Client: The target is a winged helix-turn-helix transcriptional regulator from Pseudomonadota.

Target sequence: MPAFEDESHIAQIRDASRRLVRELGFLRPTLAETDLPPSAVHALVEIGARGSMTAAELCNVLILEKSTVSRMIGKLIKAGELIEGTSSQDARVKPLSLSLKGQATLQRVDDFARSQVIEALKRMGAETGRDLPRSLDSYARALEVSRSEQKTRDEENGNE

Starting binder: SEVERALEAFERFLERQERRMATASPEEREDIEDEILSGMRRMRLAIALEDGDPEASFARFYDILFPFLDRIEEAARRRRR

Modelled complex:
């Protein structure tokens, strides 16, 4: 397992990750030419991809606290981006979906993000660009597994 | 240009939908919203196929679109009072 013992390789990954976060704009107060902070933009992306989501599902996907998500939802509804519905199966479930304005905002985010990716790929070359989805997805999933396993050990005193 | 003419037509299209929204029933509002979404998709496709400067055209598209959407939402809030 030589890669995880190579300090130079580890440092390169950490440095590239920090630069990526900054270049994607995730440290800015607003993202993708919208008036929305990055967390709100990601909420619209996730809700749009699924058609609807509950607050609990958003907490899990965005890795955010219930109070943070609740305030974000309230702001997005007030801004006219989200619609809060009711479930015919369970009135306590409040599915969130995109309003007409929310759909337009998501389209603007998609236009910006698509352009950003295309311009980056032009500069990366064909081989590296083709490998990028697999490498990024693999790293993100590995981090997710590590976080999930640590949470399980903390809660269940190390079962498994 | 062809995209410039399309953006002007899109702006007039939105003005028409705003007039329709002013007296629309809830059912009519849903139909008008579907028409707006369809118009947005057509305009975005036209811009994406543009040979010139699609970034500038998208900026104009959203500068036309969002003030209209904000007016629609504001009017809807007043009706709920």
């Amino acid at each position: 397992m030589p890669a995880f013992e190579d300090e130079s390789h580890i440092a390169q990954i950490r440095d590239a990750s920090r630069r990526l976060v900054r270049e994607l704009g995730f440290l800015r107060p607003t993202l993708a030419e919208t008036d929305l902070p990055p967390s709100a933009v990601h909420a619209l992306v996730e809700i749009g991809a699924r058609g609807s989501m509950t607050a609990a599902e958003l907490c899990n996907v965005l890795i955010l606290e219930k109070s943070t998500v609740s305030r974000m939802i309230g702001k997005l509804i007030k801004a006219g981006e989200l619609i809060e519905g009711t479930s015919s199966q369970d009135a306590r479930v409040k599915p969130l979906s995109l309003s007409l304005k929310g759909q337009a905002t998501l389209q603007r985010v998609d236009d910006f993000a698509r352009s950003q990716v295309i311009e980056a790929l032009k500069r990366m070359g064909a081989e590296t660009g083709r490998d990028l989805p697999r490498s990024l997805d693999s790293y993100a999933r590995a981090l997710e597994v590590s976080r999930s396993e640590q949470k399980t050990r903390d809660e269940e005193n190390g079962n498994e | 240009s062809e995209v410039e003419r399309a953006l002007e037509a899109f702006e007039r299209f939105l003005e028409r939908q705003e007039r329709r929204m002013a007296t629309a029933s809830p059912e009519e509002r849903e139909d008008i919203e579907d028409e707006i979404l369809s118009g947005m998709r057509r305009m975005r496709l036209a811009i994406a196929l543009e040979d010139g400067d699609p970034e500038a055209s998208f900026a104009r598209f959203y500068d036309i679109l969002f003030p209209f959407l904000d007016r629609i939402e504001e009017a809807a809030r007043r009706r709920r009072r």

Consultant: All structures and binding outcomes here are computed rather than measured.

Client: The first round changes binder Ile36, which rests against target Leu100, to Tyr. Is that likely to strengthen binding?

Consultant: No, it probably weakens it greatly. Tyr36 still meets Leu100, but binder Leu37 loses target Gln103 and binder Met40 loses target Ala104. The larger ring may push its helix out of place.

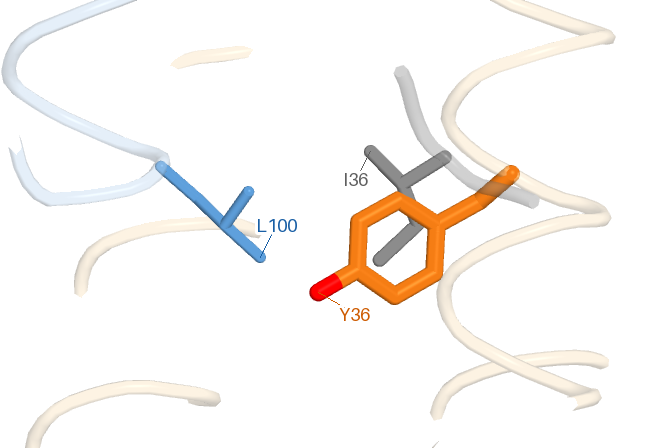
Ile36 to Tyr beside target Leu100, with the old side chain gray, the new one orange and the target's residues blue. Only one of the repeated predictions is pictured each time, with dashes for its possible hydrogen bonds; the description keeps to bonds found in a majority of the models.

Client: Binder Leu65 only grazes target Ala104. What affinity change is expected for Leu65 to Asn?

Consultant: A large predicted decrease. Asn65 also grazes Ala104, but contacts with target Leu100 and Ser115 drop away elsewhere. Leucine may support the binder's own hydrophobic packing, which a polar amide would do poorly.

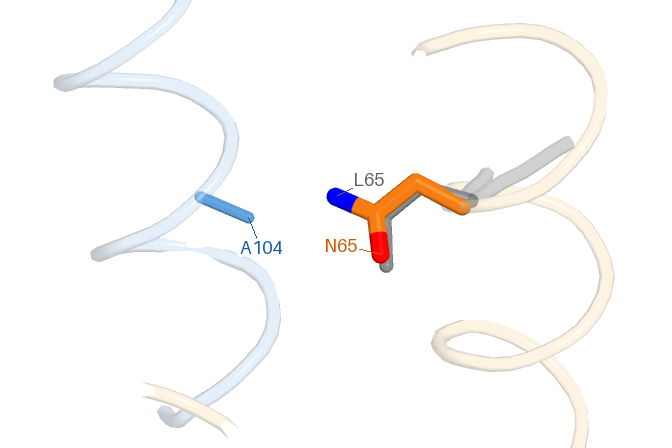
Leu65 to Asn near target Ala104.

Client: Binder Arg77 has no lasting target contact. Is Arg77 to Asn predicted to be stronger, weaker or unchanged?

Consultant: Essentially unchanged. Asn77 makes none either, and the loss of two contacts elsewhere has little apparent cost.

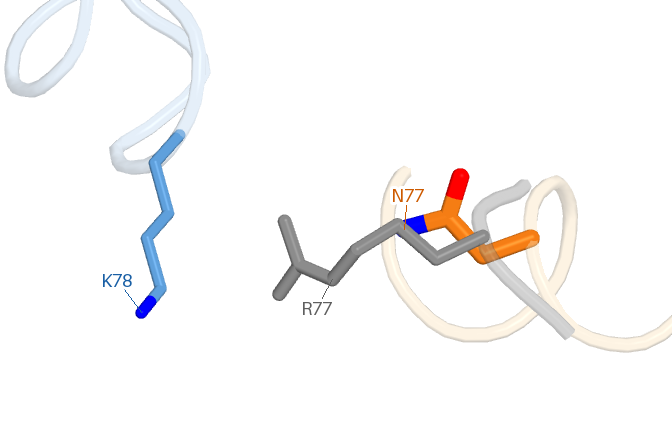
Arg77 to Asn near target Lys78.

Client: Binder Glu33 lies against target Leu100. Describe the change in predicted affinity from Glu33 to Phe.

Consultant: It falls. Phe33 touches the same leucine and gains no other partner. A ring beside leucine sounds favorable, but this spot may not accommodate rigid bulk.

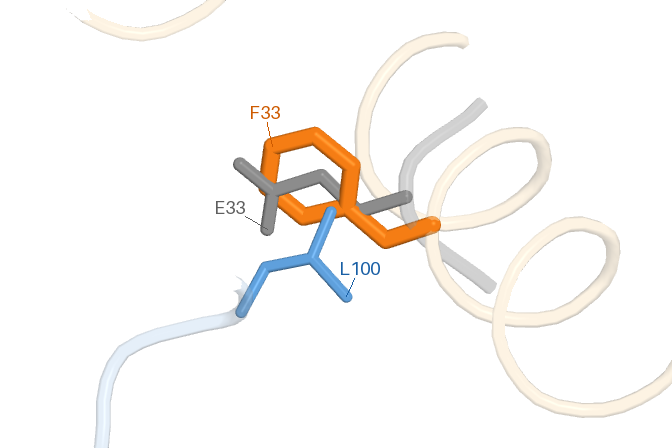
Glu33 to Phe beside target Leu100.

Client: Binder Tyr62 hydrogen-bonds to target Asp111 and the backbone of Gln107 and Arg108, and leans on Arg108 and Asp111. After Tyr62 to Lys, how well does the design bind?

Consultant: Probably far less well, and its placement on the target becomes uncertain. Lysine could pair with aspartate, but presumably cannot replace a flat ring that holds a hydroxyl among several partners.

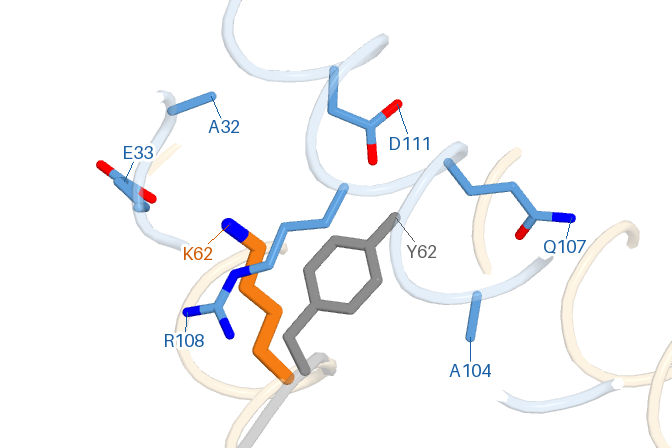
Tyr62 to Lys, overlaid on the earlier pose, with target residues including Gln107, Arg108 and Asp111.

Client: Binder Gln17, in the first helix, makes no regular target contact. Is Gln17 to Met likely to help binding?

Consultant: No, it is probably neutral. Met17 also stays clear of the target.

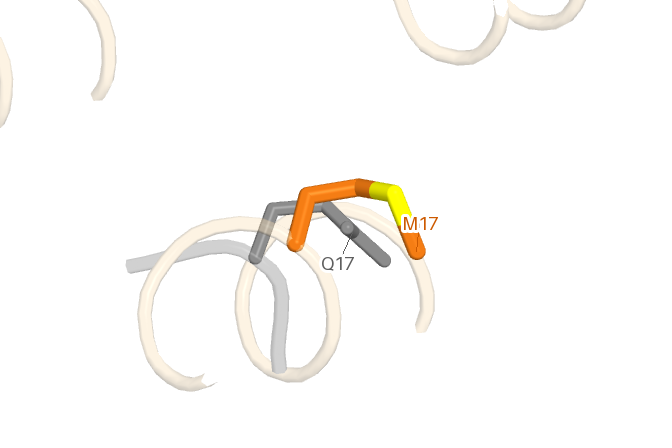
Gln17 to Met, with no target residue close enough to show.

Client: Binder Ala48, in the second helix, has no consistent target contact. What affinity change do you expect from Ala48 to Arg?

Consultant: A predicted increase, making this the running best. Arg48 forms a salt bridge with target Asp111 and lies against target Arg114. Reaching the acid seems to outweigh both the nearby positive charge and binder Tyr62's lost packing on Asp111.

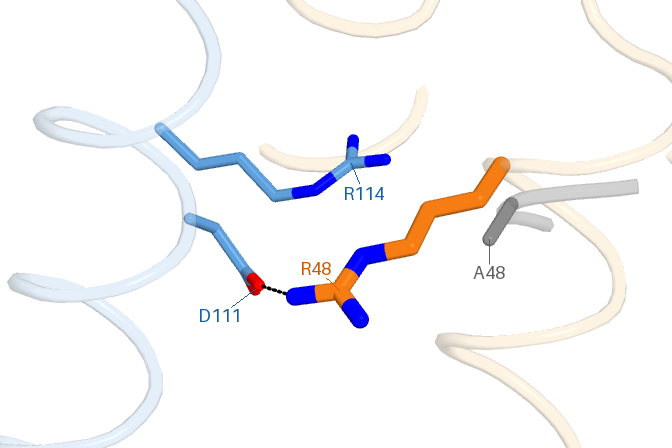
Ala48 to Arg with target Asp111 and Arg114.

Client: With Arg48 carried forward, classify binder Phe61 to Tyr: stronger, weaker or no change? The phenylalanine has no stable target contact.

Consultant: No real predicted change. Tyr61 just brushes target Gln107, apparently too lightly to matter.

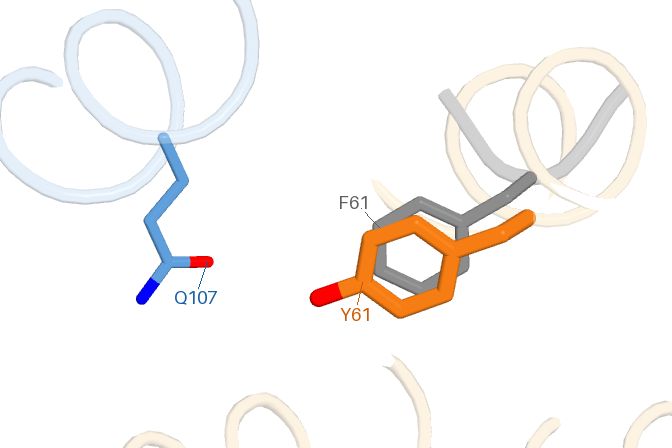
Phe61 to Tyr near target Gln107.

Client: Binder Pro54, in the third helix, makes no lasting target contact. What does Pro54 to Lys do to predicted affinity?

Consultant: It holds steady. The lysine finds no partner on the target either.

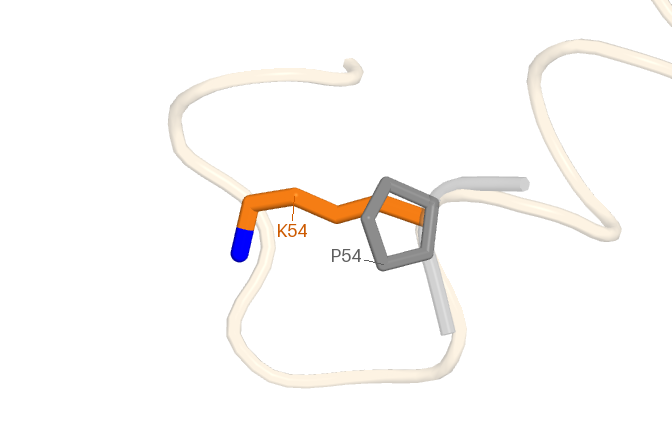
Pro54 to Lys, with no target residue near enough to draw.

Client: Back to binder Leu65 and its light touch on target Ala104. How well does the design bind after Leu65 to Tyr?

Consultant: Probably much less well. Tyr65 presses on Ala104, while binder Met40 leaves that alanine for target Gln107, which binder Arg44 now hydrogen-bonds. The ring may displace a neighbor that already fits.

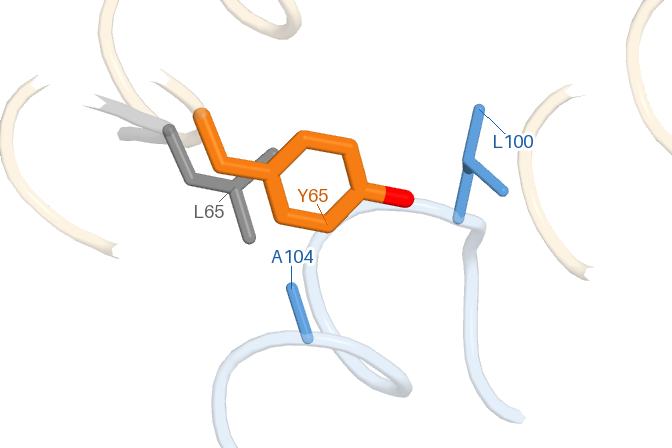
Leu65 to Tyr with target Leu100 and Ala104.

Client: Binder Phe66 covers target Lys101, Ala104 and Thr105. Is Phe66 to Val likely to strengthen binding?

Consultant: No, it probably weakens it sharply. Val66 keeps none of those contacts, and several others rearrange. Valine is hydrophobic too, but seems too short to span this patch.

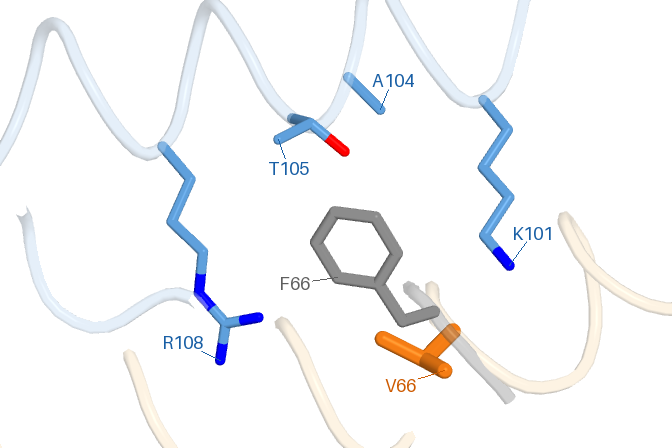
Phe66 to Val with target Lys101, Ala104, Thr105 and Arg108.

Client: Binder Leu37 sits against target Leu100 and Gln103. What is the expected affinity change for Leu37 to Arg?

Consultant: None to speak of. Arg37 keeps the Leu100 contact and hydrogen-bonds to Gln103, apparently an even trade. The running best retains leucine.

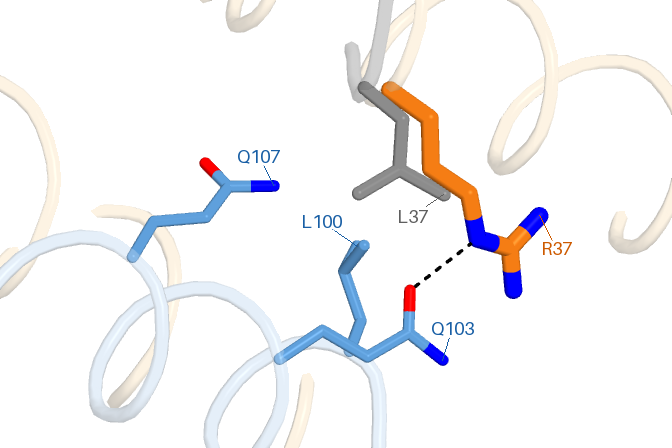
Leu37 to Arg with target Leu100, Gln103 and Gln107.

Client: Now binder Leu65 to Trp, again replacing the leucine that skims target Ala104. Stronger, weaker or unchanged?

Consultant: Predicted to be far weaker, with no reliable binding pose. Together with Asn and Tyr, this suggests the position needs both leucine's hydrophobicity and its moderate size.

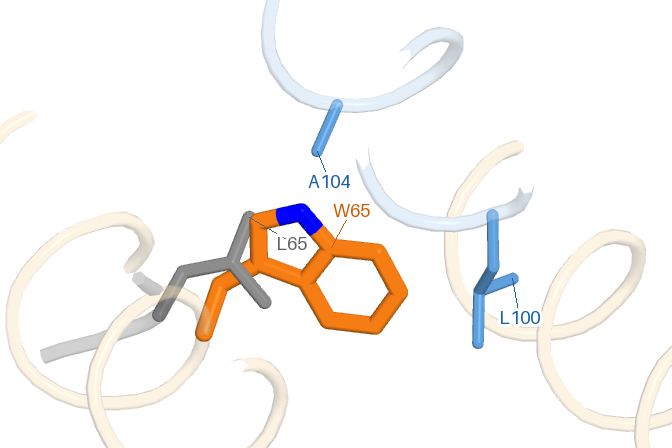
Leu65 to Trp near target Leu100 and Ala104.

Client: In the running best, binder Leu69 touches target Leu100 and Lys101. How does predicted affinity respond to Leu69 to Phe?

Consultant: It falls. Phe69 keeps both partners and adds target Ala104, so the contacts alone don't explain the drop. Crowding is one possibility.

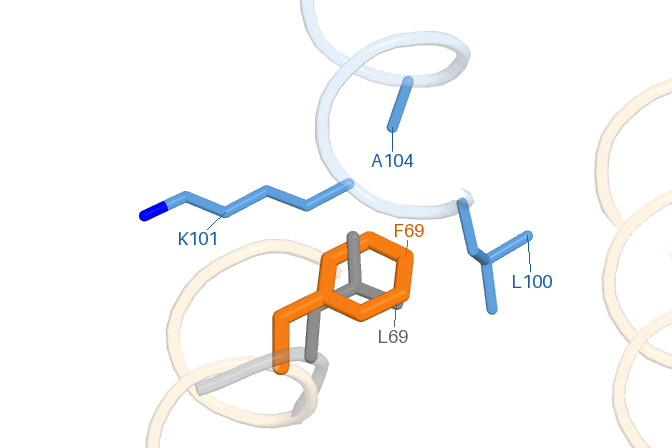
Leu69 to Phe with target Leu100, Lys101 and Ala104.

Client: Binder Glu33 still rests on target Leu100. After Glu33 to Trp, how well does the design bind?

Consultant: Probably far less well. Trp33 reaches target Ser99 as well as Leu100, yet does worse than phenylalanine did against its own running best. That fits a spot intolerant of large rings.

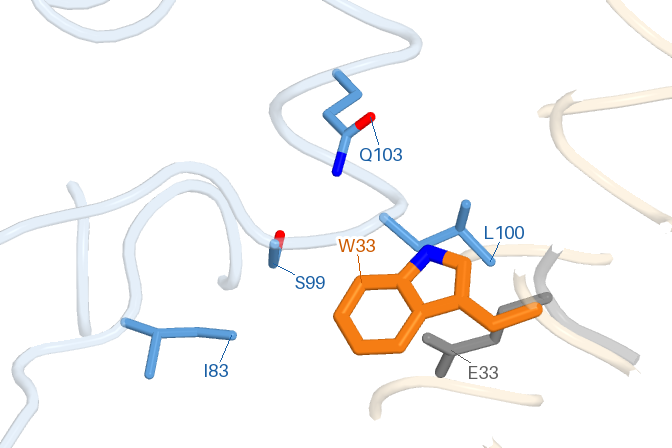
Glu33 to Trp with target Ile83, Ser99, Leu100 and Gln103.

Client: Binder Arg44 lies along target Gln107 and forms a salt bridge with Asp111. Is Arg44 to Phe likely to improve binding?

Consultant: No, it probably weakens it. Phe44 touches both residues but cannot pair charges, and binder Tyr62 loses its hydrogen bonds to Asp111 and the Gln107 backbone. A new bond from binder Arg41 to target Gln103 apparently cannot make up for the disrupted polar network.

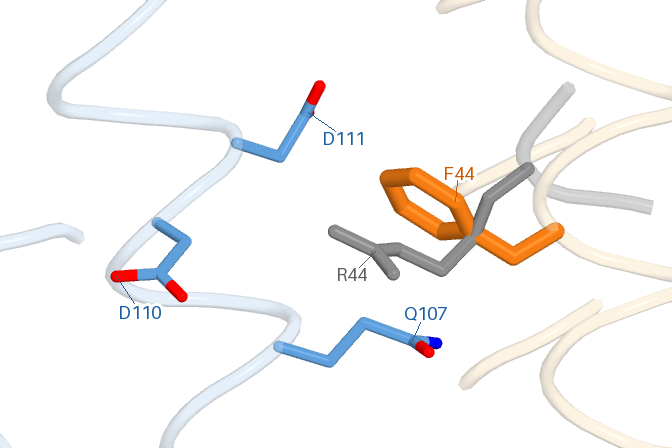
Arg44 to Phe with target Gln107, Asp110 and Asp111.

Client: What affinity change is expected from binder Glu33 to Ala, again replacing the side chain against target Leu100?

Consultant: Hardly any is predicted. Ala33 only skims Leu100, and binder Arg44 gains a hydrogen bond to target Gln107. The glutamate seems to contribute little, so avoiding bulk may be what matters here.

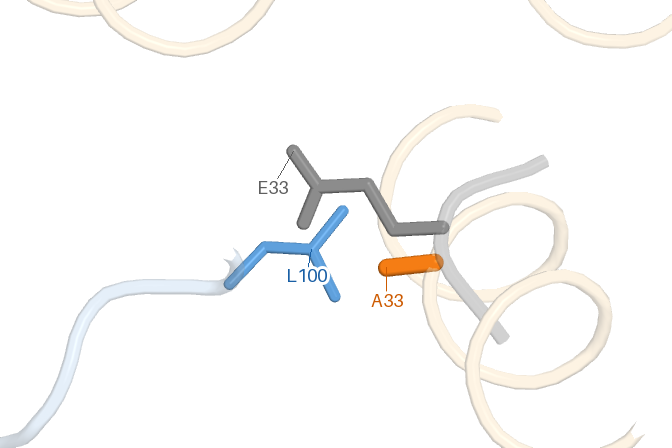
Glu33 to Ala beside target Leu100.

Client: Binder Glu73, in the third helix, has no regular target contact. Does Glu73 to Ile make a stronger binder, a weaker one or neither?

Consultant: A stronger one, by prediction, and it becomes the running best. Ile73 settles against target Gly80 and Lys101, while binder Arg77 hydrogen-bonds to the backbone of target Ile77 and Lys78. A nonpolar side chain plausibly suits the exposed glycine and the lysine's carbon chain, extending the interface.

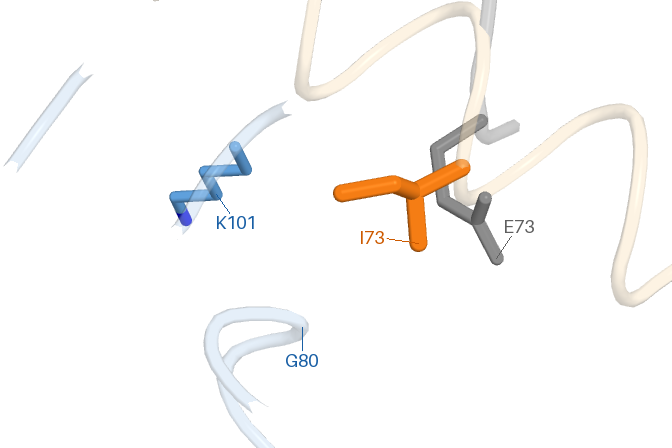
Glu73 to Ile with target Gly80 and Lys101.

Client: Which design is best overall?

Consultant: The one carrying Ala48 to Arg and Glu73 to Ile. It is predicted to bind far better than the start, with a confidently modelled interface.

Final binder: SEVERALEAFERFLERQERRMATASPEEREDIEDEILSGMRRMRLAIRLEDGDPEASFARFYDILFPFLDRIIEAARRRRR

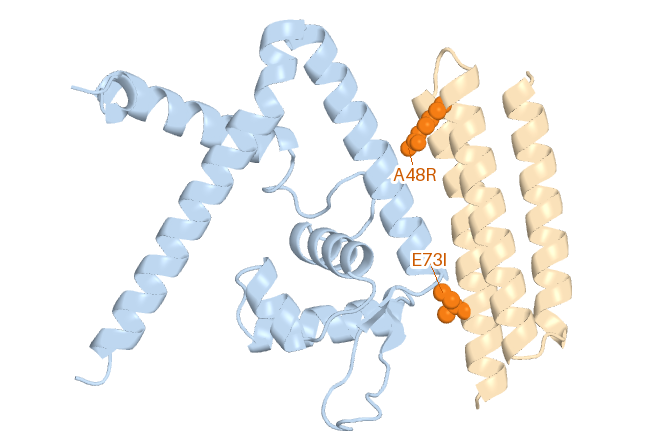
The final complex, with the target pale blue, the binder pale orange and the changed side chains as orange spheres.

Client: What does this target want from a binder?

Consultant: The predictions favor close nonpolar packing around target Leu100, Lys101 and Ala104. Binder Phe66 supplies a broad ring, while Ile36, Leu65 and Leu69 suit moderate aliphatic side chains, and Ile73 extends the patch to target Gly80. Binder Met40 on Ala104 and Asp70's salt bridge to Lys101 also appear in the final model, though neither is tested by an edit.

Around target Asp111, they favor positive charge from binder Arg44 and Arg48, alongside the ring and hydroxyl of Tyr62. Binder position 37 accepts Leu or Arg, and position 33 accepts Glu or Ala.

They disfavor aromatic rings at binder positions 33, 36, 44, 65 and 69, a small polar residue at 65, and giving up the rings at 62 and 66. Both predicted gains come from positions that previously made no steady target contact, while no replacement of an existing contact helps.